Student: How does a binder hold a site that mixes backbone hydrogen-bonding groups, hydrophobic patches and charged side chains? The target is a thioredoxin-like fold domain-containing protein from Chloroflexota.

Target sequence: MANLLDDKIRQQIGEAFKELREPVQILFFGSKEQCEYCDDTLMLVEEVASLSEKLSVQAFDVDDDAEIAANYNVTLTPGLVIAGMDDDGPVDYGVRYAGIPSGHEFSSLIQDLILVSGRDSGLSPQTRDFLAGLKEPVMLQVFVTPT

Starting minibinder: GYSYRVKLIPESDSLKDYTVKSTVKKDDDGNTVVEIEFFDKNGKEKADIEILLSGPFSPDSGSHEFIQTYRLF

Predicted structure:
Amino acid sequence: MANLLDDKIRQQIGEAFKELREPVQILFFGSKEQCEYCDDTLMLVEEVASLSEKLSVQAFDVDDDAEIAANYNVTLTPGLVIAGMDDDGPVDYGVRYAGIPSGHEFSSLIQDLILVSGRDSGLSPQTRDFLAGLKEPVMLQVFVTPT
Amino acid sequence: GYSYRVKLIPESDSLKDYTVKSTVKKDDDGNTVVEIEFFDKNGKEKADIEILLSGPFSPDSGSHEFIQTYRLF
Repeated sequence: MANLLDDKIRQQIGEAFKELREPVQILFFGSKEQCEYCDDTLMLVEEVASLSEKLSVQAFDVDDDAEIAANYNVTLTPGLVIAGMDDDGPVDYGVRYAGIPSGHEFSSLIQDLILVSGRDSGLSPQTRDFLAGLKEPVMLQVFVTPT
Repeated sequence: GYSYRVKLIPESDSLKDYTVKSTVKKDDDGNTVVEIEFFDKNGKEKADIEILLSGPFSPDSGSHEFIQTYRLF
């Protein structure tokens, strides 16, 4: 079984994961049909989660588990939800990915795992107050396209 | 290399009184971030959000489309 992470990257992740505090679960959504990177994405996130006892992965299929996918508003595969894991199950703080995060964006996944584990958005008090004063939640999407 | 596009949802009524600017830049560590700033009608900054786009952990050099989504607040 081939590992997607080399020893150097595993050591760097392990050091970063010393900051993990509360449990986090990666919810993976795949599809058996027309999902070129689903298998690789699941392998990647399972390998990442193996580096800390505070991380776990639960895998779903968007067709077999359509109700769960709908509850999380997951429509694109491979899909990832970075959820807190409390006594009552996963807690959705609104962090999501679509596509395989294996390039330079991999560091965003690692950082977001740490932020969710700490239950801290990292936003300044001024920014948090402003966002909380809005009439409705705001979703930020960043689209990354190779050139 | 990569190109980045930022989208806010909802795009209309909740944010109509503000100017929103997004800027892709390098942070002090050389990482690529996008900074999203909100300004009121007088040009006063109300919010500043930085999202990491590219950092030092990179298991491969694959070129794939990718979407990061964050619920703010």

Tutor: It pairs two strands with the target's backbone around Met139 to Thr145 and sets side chains against the surrounding surface. All structures and outcomes here are computed predictions, and none comes from an experiment.

Student: What does Leu52Ser + Ser63Val do to the binder?

Tutor: Predicted affinity is lower than at the start. Binder Leu52 lies against target Ser107 and Gln111; serine hydrogen-bonds to Gln111 but offers less surface. Val63 loses target Pro146, so either substitution could be responsible.

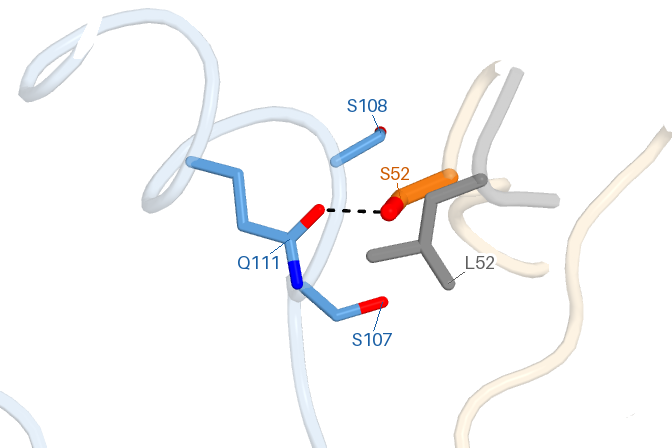
Leu52Ser beside target Ser107, Ser108 and Gln111, with the old side chain gray, the new one orange and target residues blue. Dashes in these pictures mark polar contacts in a single prediction; only those that persist from model to model count as bonds in the text.

Student: And Tyr18Leu + Ser61Ala?

Tutor: Predicted affinity is about the same, so the starting design stays. Leucine meets target Phe130 as tyrosine does. Ala61 gains a backbone hydrogen bond with target Ser102 while binder Asp60 loses contacts there, perhaps an even trade.

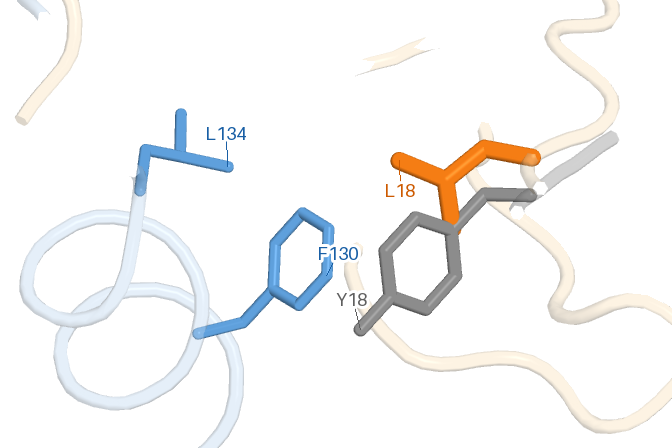
Tyr18Leu with target Phe130 and Leu134.

Student: What about Leu53Asn + Thr69Leu?

Tutor: This variant is less likely to bind, by the model, and is dropped. Leu69 adds contact with target Tyr97 and Met139, but Asn53 puts a polar amide near target Val142 and Val144, which may be costly. Binder Asp60 also loses its hydrogen bonds to target Ser102.

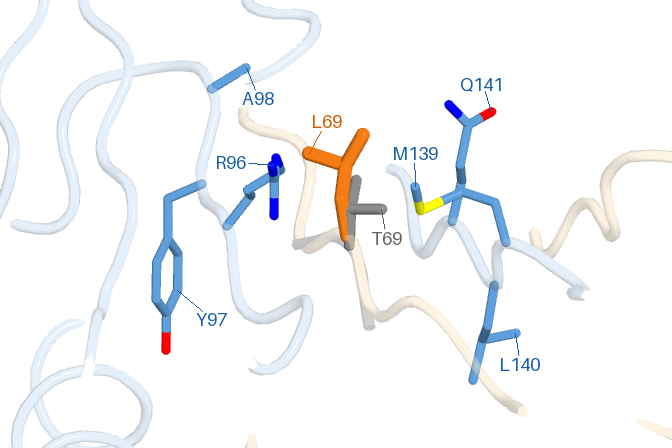
Thr69Leu among target Arg96, Tyr97, Met139 and Gln141.

Student: How does Arg5Glu + Phe73Asn fare?

Tutor: Predicted affinity is higher, making this the best design so far. Glu5 keeps the backbone pairing with target Phe143 without arginine's packing, and Asn73 touches target Pro137 as phenylalanine does. These contacts don't explain the gain.

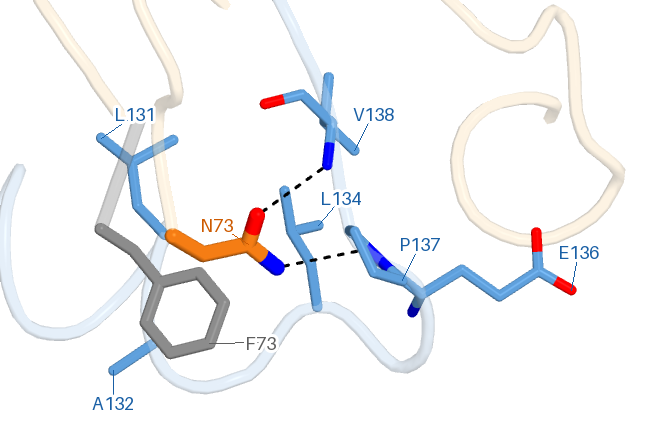
Phe73Asn near target Leu131, Glu136, Pro137 and Val138.

Student: From there, Thr69Ile + Asn73Phe?

Tutor: Predicted affinity is far lower, and neither is kept. Isoleucine lacks the hydroxyl with which binder Thr69 hydrogen-bonds to target Gln141. Phe73 undoes half of the previous pair while still touching target Pro137. Their effects can't be separated.

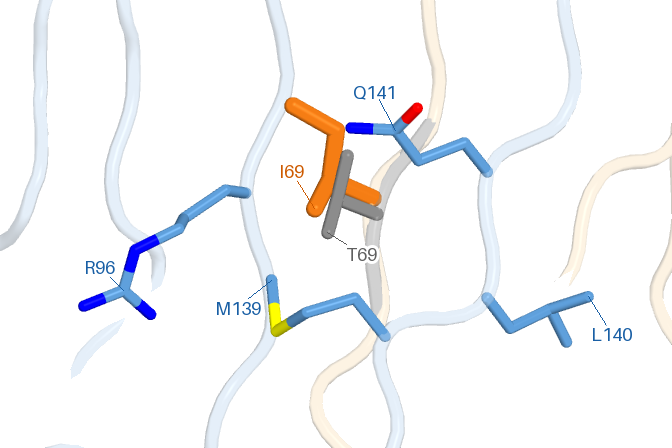
Thr69Ile beside target Arg96, Met139 and Gln141.

Student: What happens with Ile9Ser + Glu45Val?

Tutor: The model finds binding about equally likely, so neither carries forward. Ser9 gives up packing against target Gln141, but both positions keep their main-chain hydrogen bonds, to target Met139 and Gln126 respectively. That may be why different side chains are tolerated.

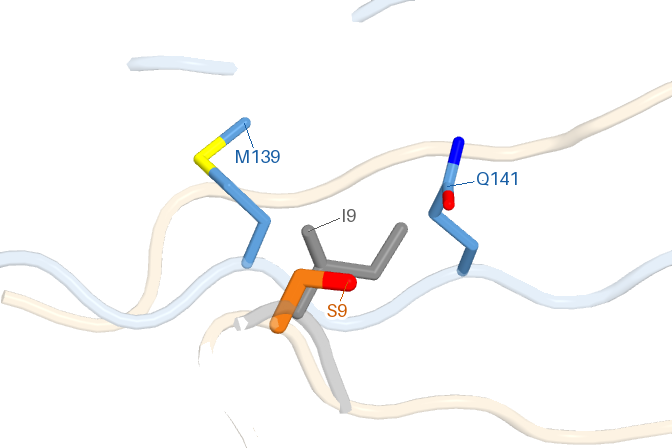
Ile9Ser with target Met139 and Gln141.

Student: And Ser54Leu + Pro56Thr?

Tutor: Binding is less likely, by the model, so the pair is set aside. Binder Ser54 only grazes target His104, whereas leucine reaches target Tyr97, Pro101, Ser108 and Leu109. Thr56 contributes little contact. Binder Phe57 loses target Gln12 and Ser107, suggesting that the new packing displaces its loop.

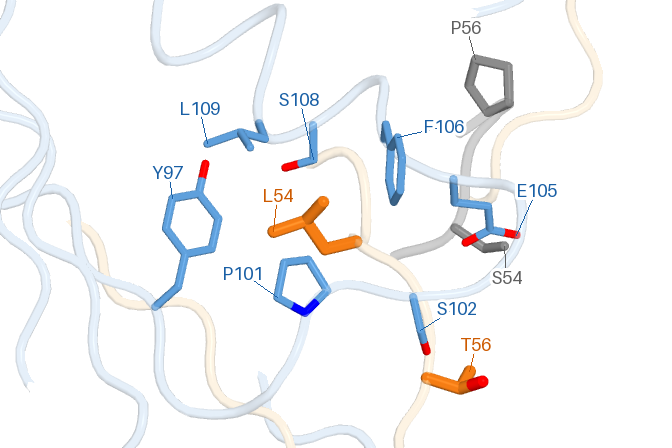
Ser54Leu + Pro56Thr near target Tyr97, Pro101, Ser108 and Leu109, with the old binder overlaid on the new pose.

Student: What of Phe57Asn + Tyr70Met?

Tutor: Predicted affinity is lower, and both are discarded. Binder Phe57 covers a largely hydrophobic target patch including Ile13, Phe106 and Ile110, where asparagine finds no lasting contact. Met70 keeps its backbone pairing but loses tyrosine's contact with target Val95 and hydrogen bond to Asp112.

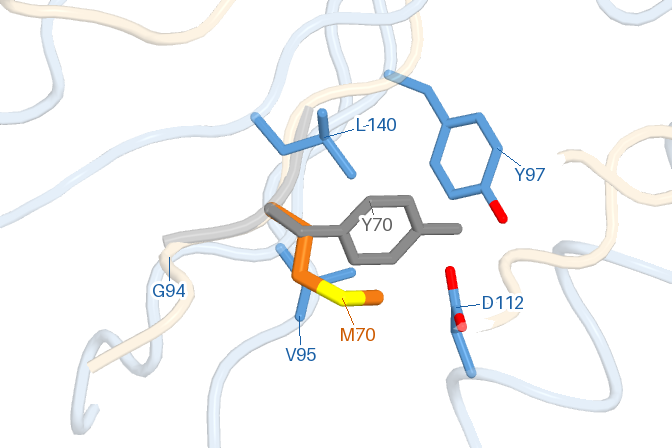
Tyr70Met among target Val95, Tyr97, Asp112 and Leu140.

Student: How about Ser61His + Thr69Tyr?

Tutor: Predicted affinity is essentially unchanged, so the best design so far stands. His61 stays with target Ser102 and reaches Leu4. Tyr69 loses the hydrogen bond to target Gln141 but leans on Arg96 and Tyr97, so added contacts may compensate.

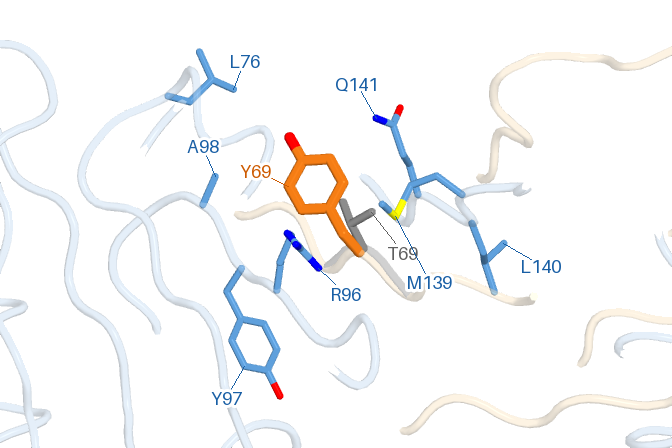
Thr69Tyr with target Arg96, Tyr97, Met139 and Gln141.

Student: And Ser14Val + Phe57Leu?

Tutor: This variant is more likely to bind, by the model, and becomes the best design so far. Binder Ser14 hardly reaches the target, while valine rests against its Leu134 and Glu136. Leu57 retains target Gln12, Phe106, Ser107 and Ile110, losing Ile13. Valine's added nonpolar contact may help, though neither substitution is isolated.

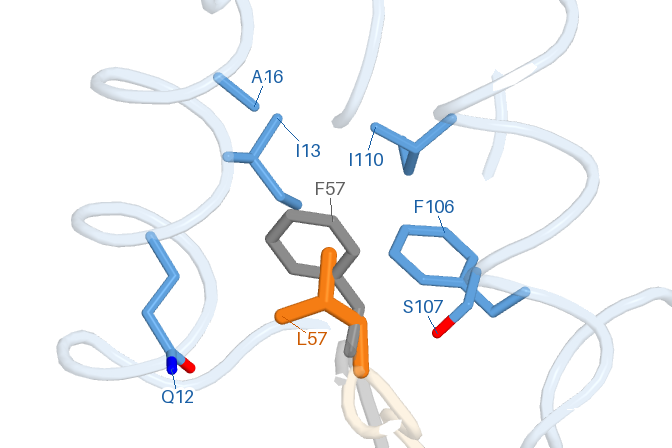
Phe57Leu beside target Gln12, Ile13, Phe106 and Ile110.

Student: What does Leu53Arg + Phe66Ser do?

Tutor: It lowers predicted affinity and isn't kept. Arg53 adds a salt bridge with target Glu105, and Ser66 hydrogen-bonds to target Tyr97 and Glu105. However, the ring's packing along target Ala98 to Pro101 disappears. The new polar bonds may not repay that loss and the cost of shedding water.

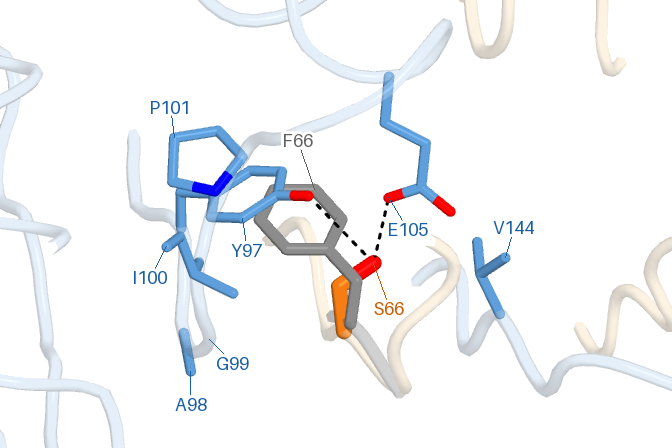
Phe66Ser with target Tyr97 to Pro101, Glu105 and Val144.

Student: What about Ile49Met + Thr69Phe?

Tutor: By the model, binding is far less likely, so both are dropped. Met49 keeps target Leu131 but loses Leu123. Phe69 spreads over target Arg96 to Ala98 and forfeits the Gln141 hydrogen bond. The Tyr69 variant tolerates that same loss, so it isn't a full explanation.

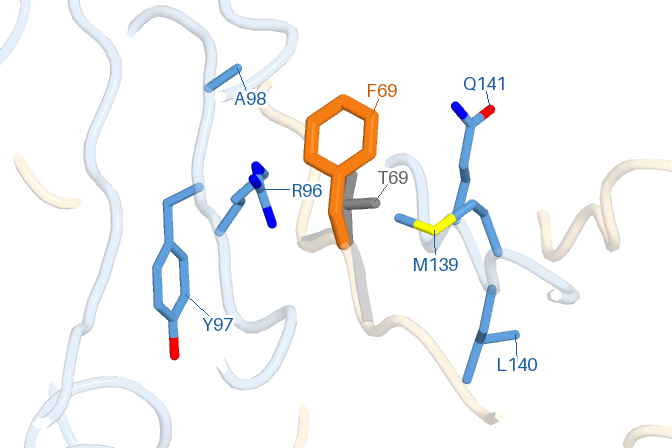
Thr69Phe among target Arg96, Tyr97, Ala98 and Gln141.

Student: And Ala47Lys + Asn73Ser?

Tutor: Predicted affinity is much lower, and neither stays. In the best design so far, Asn73 hydrogen-bonds to the target backbone at Glu136 and Val138; serine seems too short to do so. Lys47 loses target Thr127, and binder Glu45 and Lys46 lose their bonds to target Gln126.

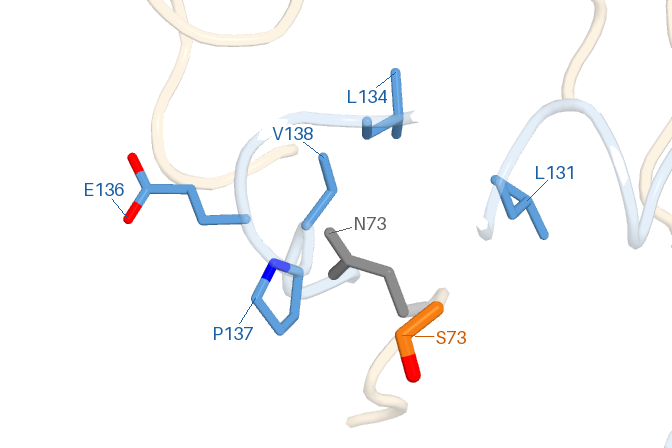
Asn73Ser near target Leu131, Glu136, Pro137 and Val138.

Student: How does Leu52Tyr + Ser63Ile turn out?

Tutor: The model makes it far less likely to bind, so it is set aside. Tyr52 keeps leucine's packing partners but loses the backbone hydrogen bond to target Ser108, and Ile63 leaves target Pro146. Binder Gly55 also loses its bonds to target His104, suggesting a disturbed loop.

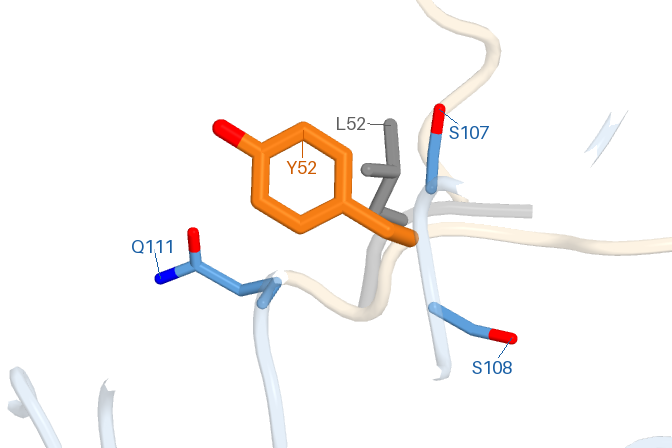
Leu52Tyr beside target Ser107, Ser108 and Gln111.

Student: What happens with Phe66Leu + Gln68Arg?

Tutor: Predicted affinity stays about level, and neither is adopted. Leu66 keeps part of the ring's footprint, including target Tyr97, Gly99 and Pro101. Arg68 reproduces glutamine's contacts with target Tyr97, Ser108 and Val142, which may explain the tolerance.

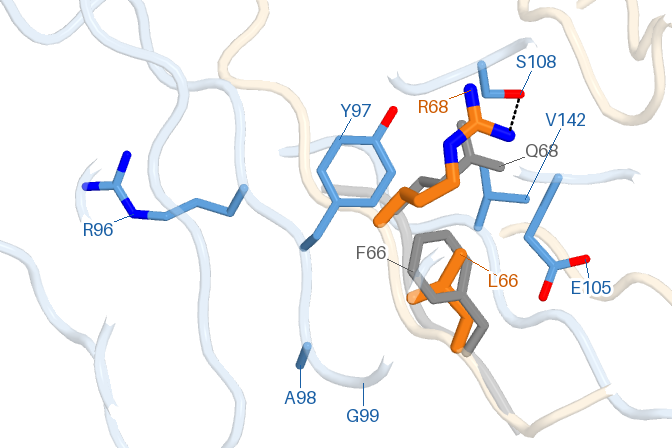
Phe66Leu + Gln68Arg with target Tyr97, Gly99, Glu105, Ser108 and Val142.

Student: And Glu65Leu + Leu72Met?

Tutor: Predicted affinity is lower, so both are left behind. Binder position 65 only brushes the target either way. Met72 keeps leucine's contacts with target Leu131 and Leu140 and adds packing against Val138. Nothing at these two positions clearly accounts for the decline.

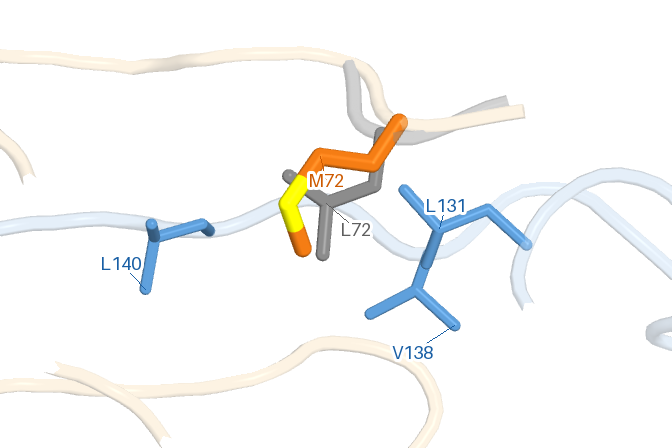
Leu72Met among target Leu131, Val138 and Leu140.

Student: What about Asp48His + Phe66His?

Tutor: Predicted affinity is higher, and this becomes the best design so far. His48 keeps the backbone hydrogen bond to target Thr127. His66 touches less than phenylalanine does, retaining target Gly99, Glu105 and Val144, while binder Tyr70 gains a hydrogen bond to target Tyr97. A polar ring may suit the acidic Glu105, but removing Asp48's charge could also matter.

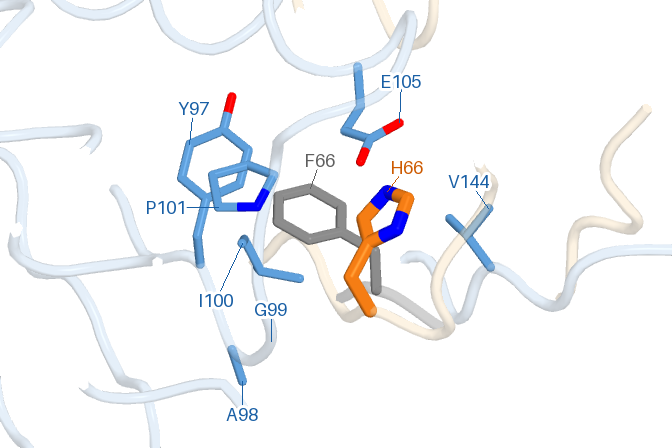
Phe66His beside target Tyr97, Gly99, Glu105 and Val144.

Student: And Thr69Ile + Tyr70Phe?

Tutor: That variant is far less likely to bind, by the model, and isn't kept. Phe70 still meets target Val95 and Leu140, but without the hydroxyl it loses hydrogen bonds to target Tyr97, Ser108 and Asp112, possibly leaving them unsatisfied. Ile69 adds packing against target Arg96, yet it appears in an earlier large drop and may share the blame.

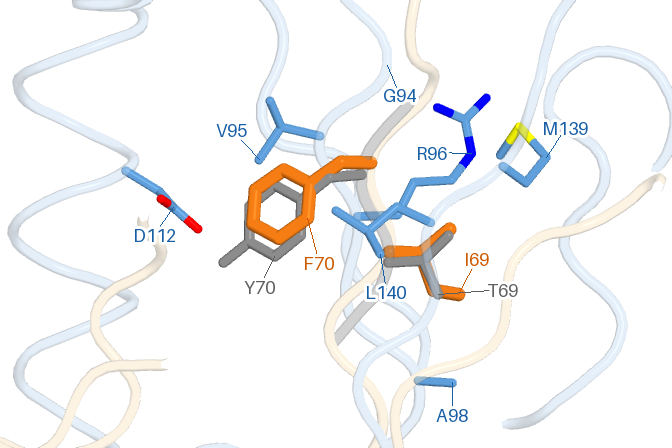
Thr69Ile + Tyr70Phe with target Val95, Arg96, Asp112 and Leu140.

Student: Which design is best overall?

Tutor: The one carrying Arg5Glu + Ser14Val + Asp48His + Phe57Leu + Phe66His + Phe73Asn. Its predicted affinity is far higher than the starting design's, and its interface is modelled with confidence.

Final sequence: GYSYEVKLIPESDVLKDYTVKSTVKKDDDGNTVVEIEFFDKNGKEKAHIEILLSGPLSPDSGSHEHIQTYRLN

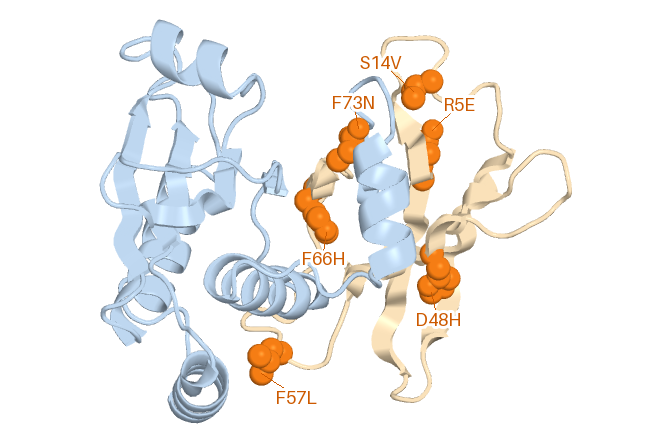
The whole final complex, with the target pale blue, the binder pale orange and side chains that differ from the start as orange spheres.

Student: So what does this target want from a binder?

Tutor: The predictions favor backbone pairing through binder residues 1 to 9 and 66 to 72, flanking the target's Met139 to Thr145 strand. They favor moderately sized hydrophobic side chains around it: binder Val14 by target Leu134, Ile49 by Leu123, Leu52 by Gln111, Leu53 by Val142, Leu57 by Phe106 and Leu72 by Leu140.

They also favor well-placed polar groups: binder Ser63 by target Pro146, His66 by Glu105, Thr69 by Gln141, the Tyr70 hydroxyl by Asp112, and the Asn73 amide by the backbone of Glu136 and Val138.

Predicted affinity is lower in variants that remove the binder's Tyr70 hydroxyl, replace Asn73 or Leu52, make positions 53 or 57 polar, or put isoleucine, leucine or phenylalanine at 69. Extra contacts alone don't ensure a gain. Because the substitutions come in pairs, each single-position preference remains an inference.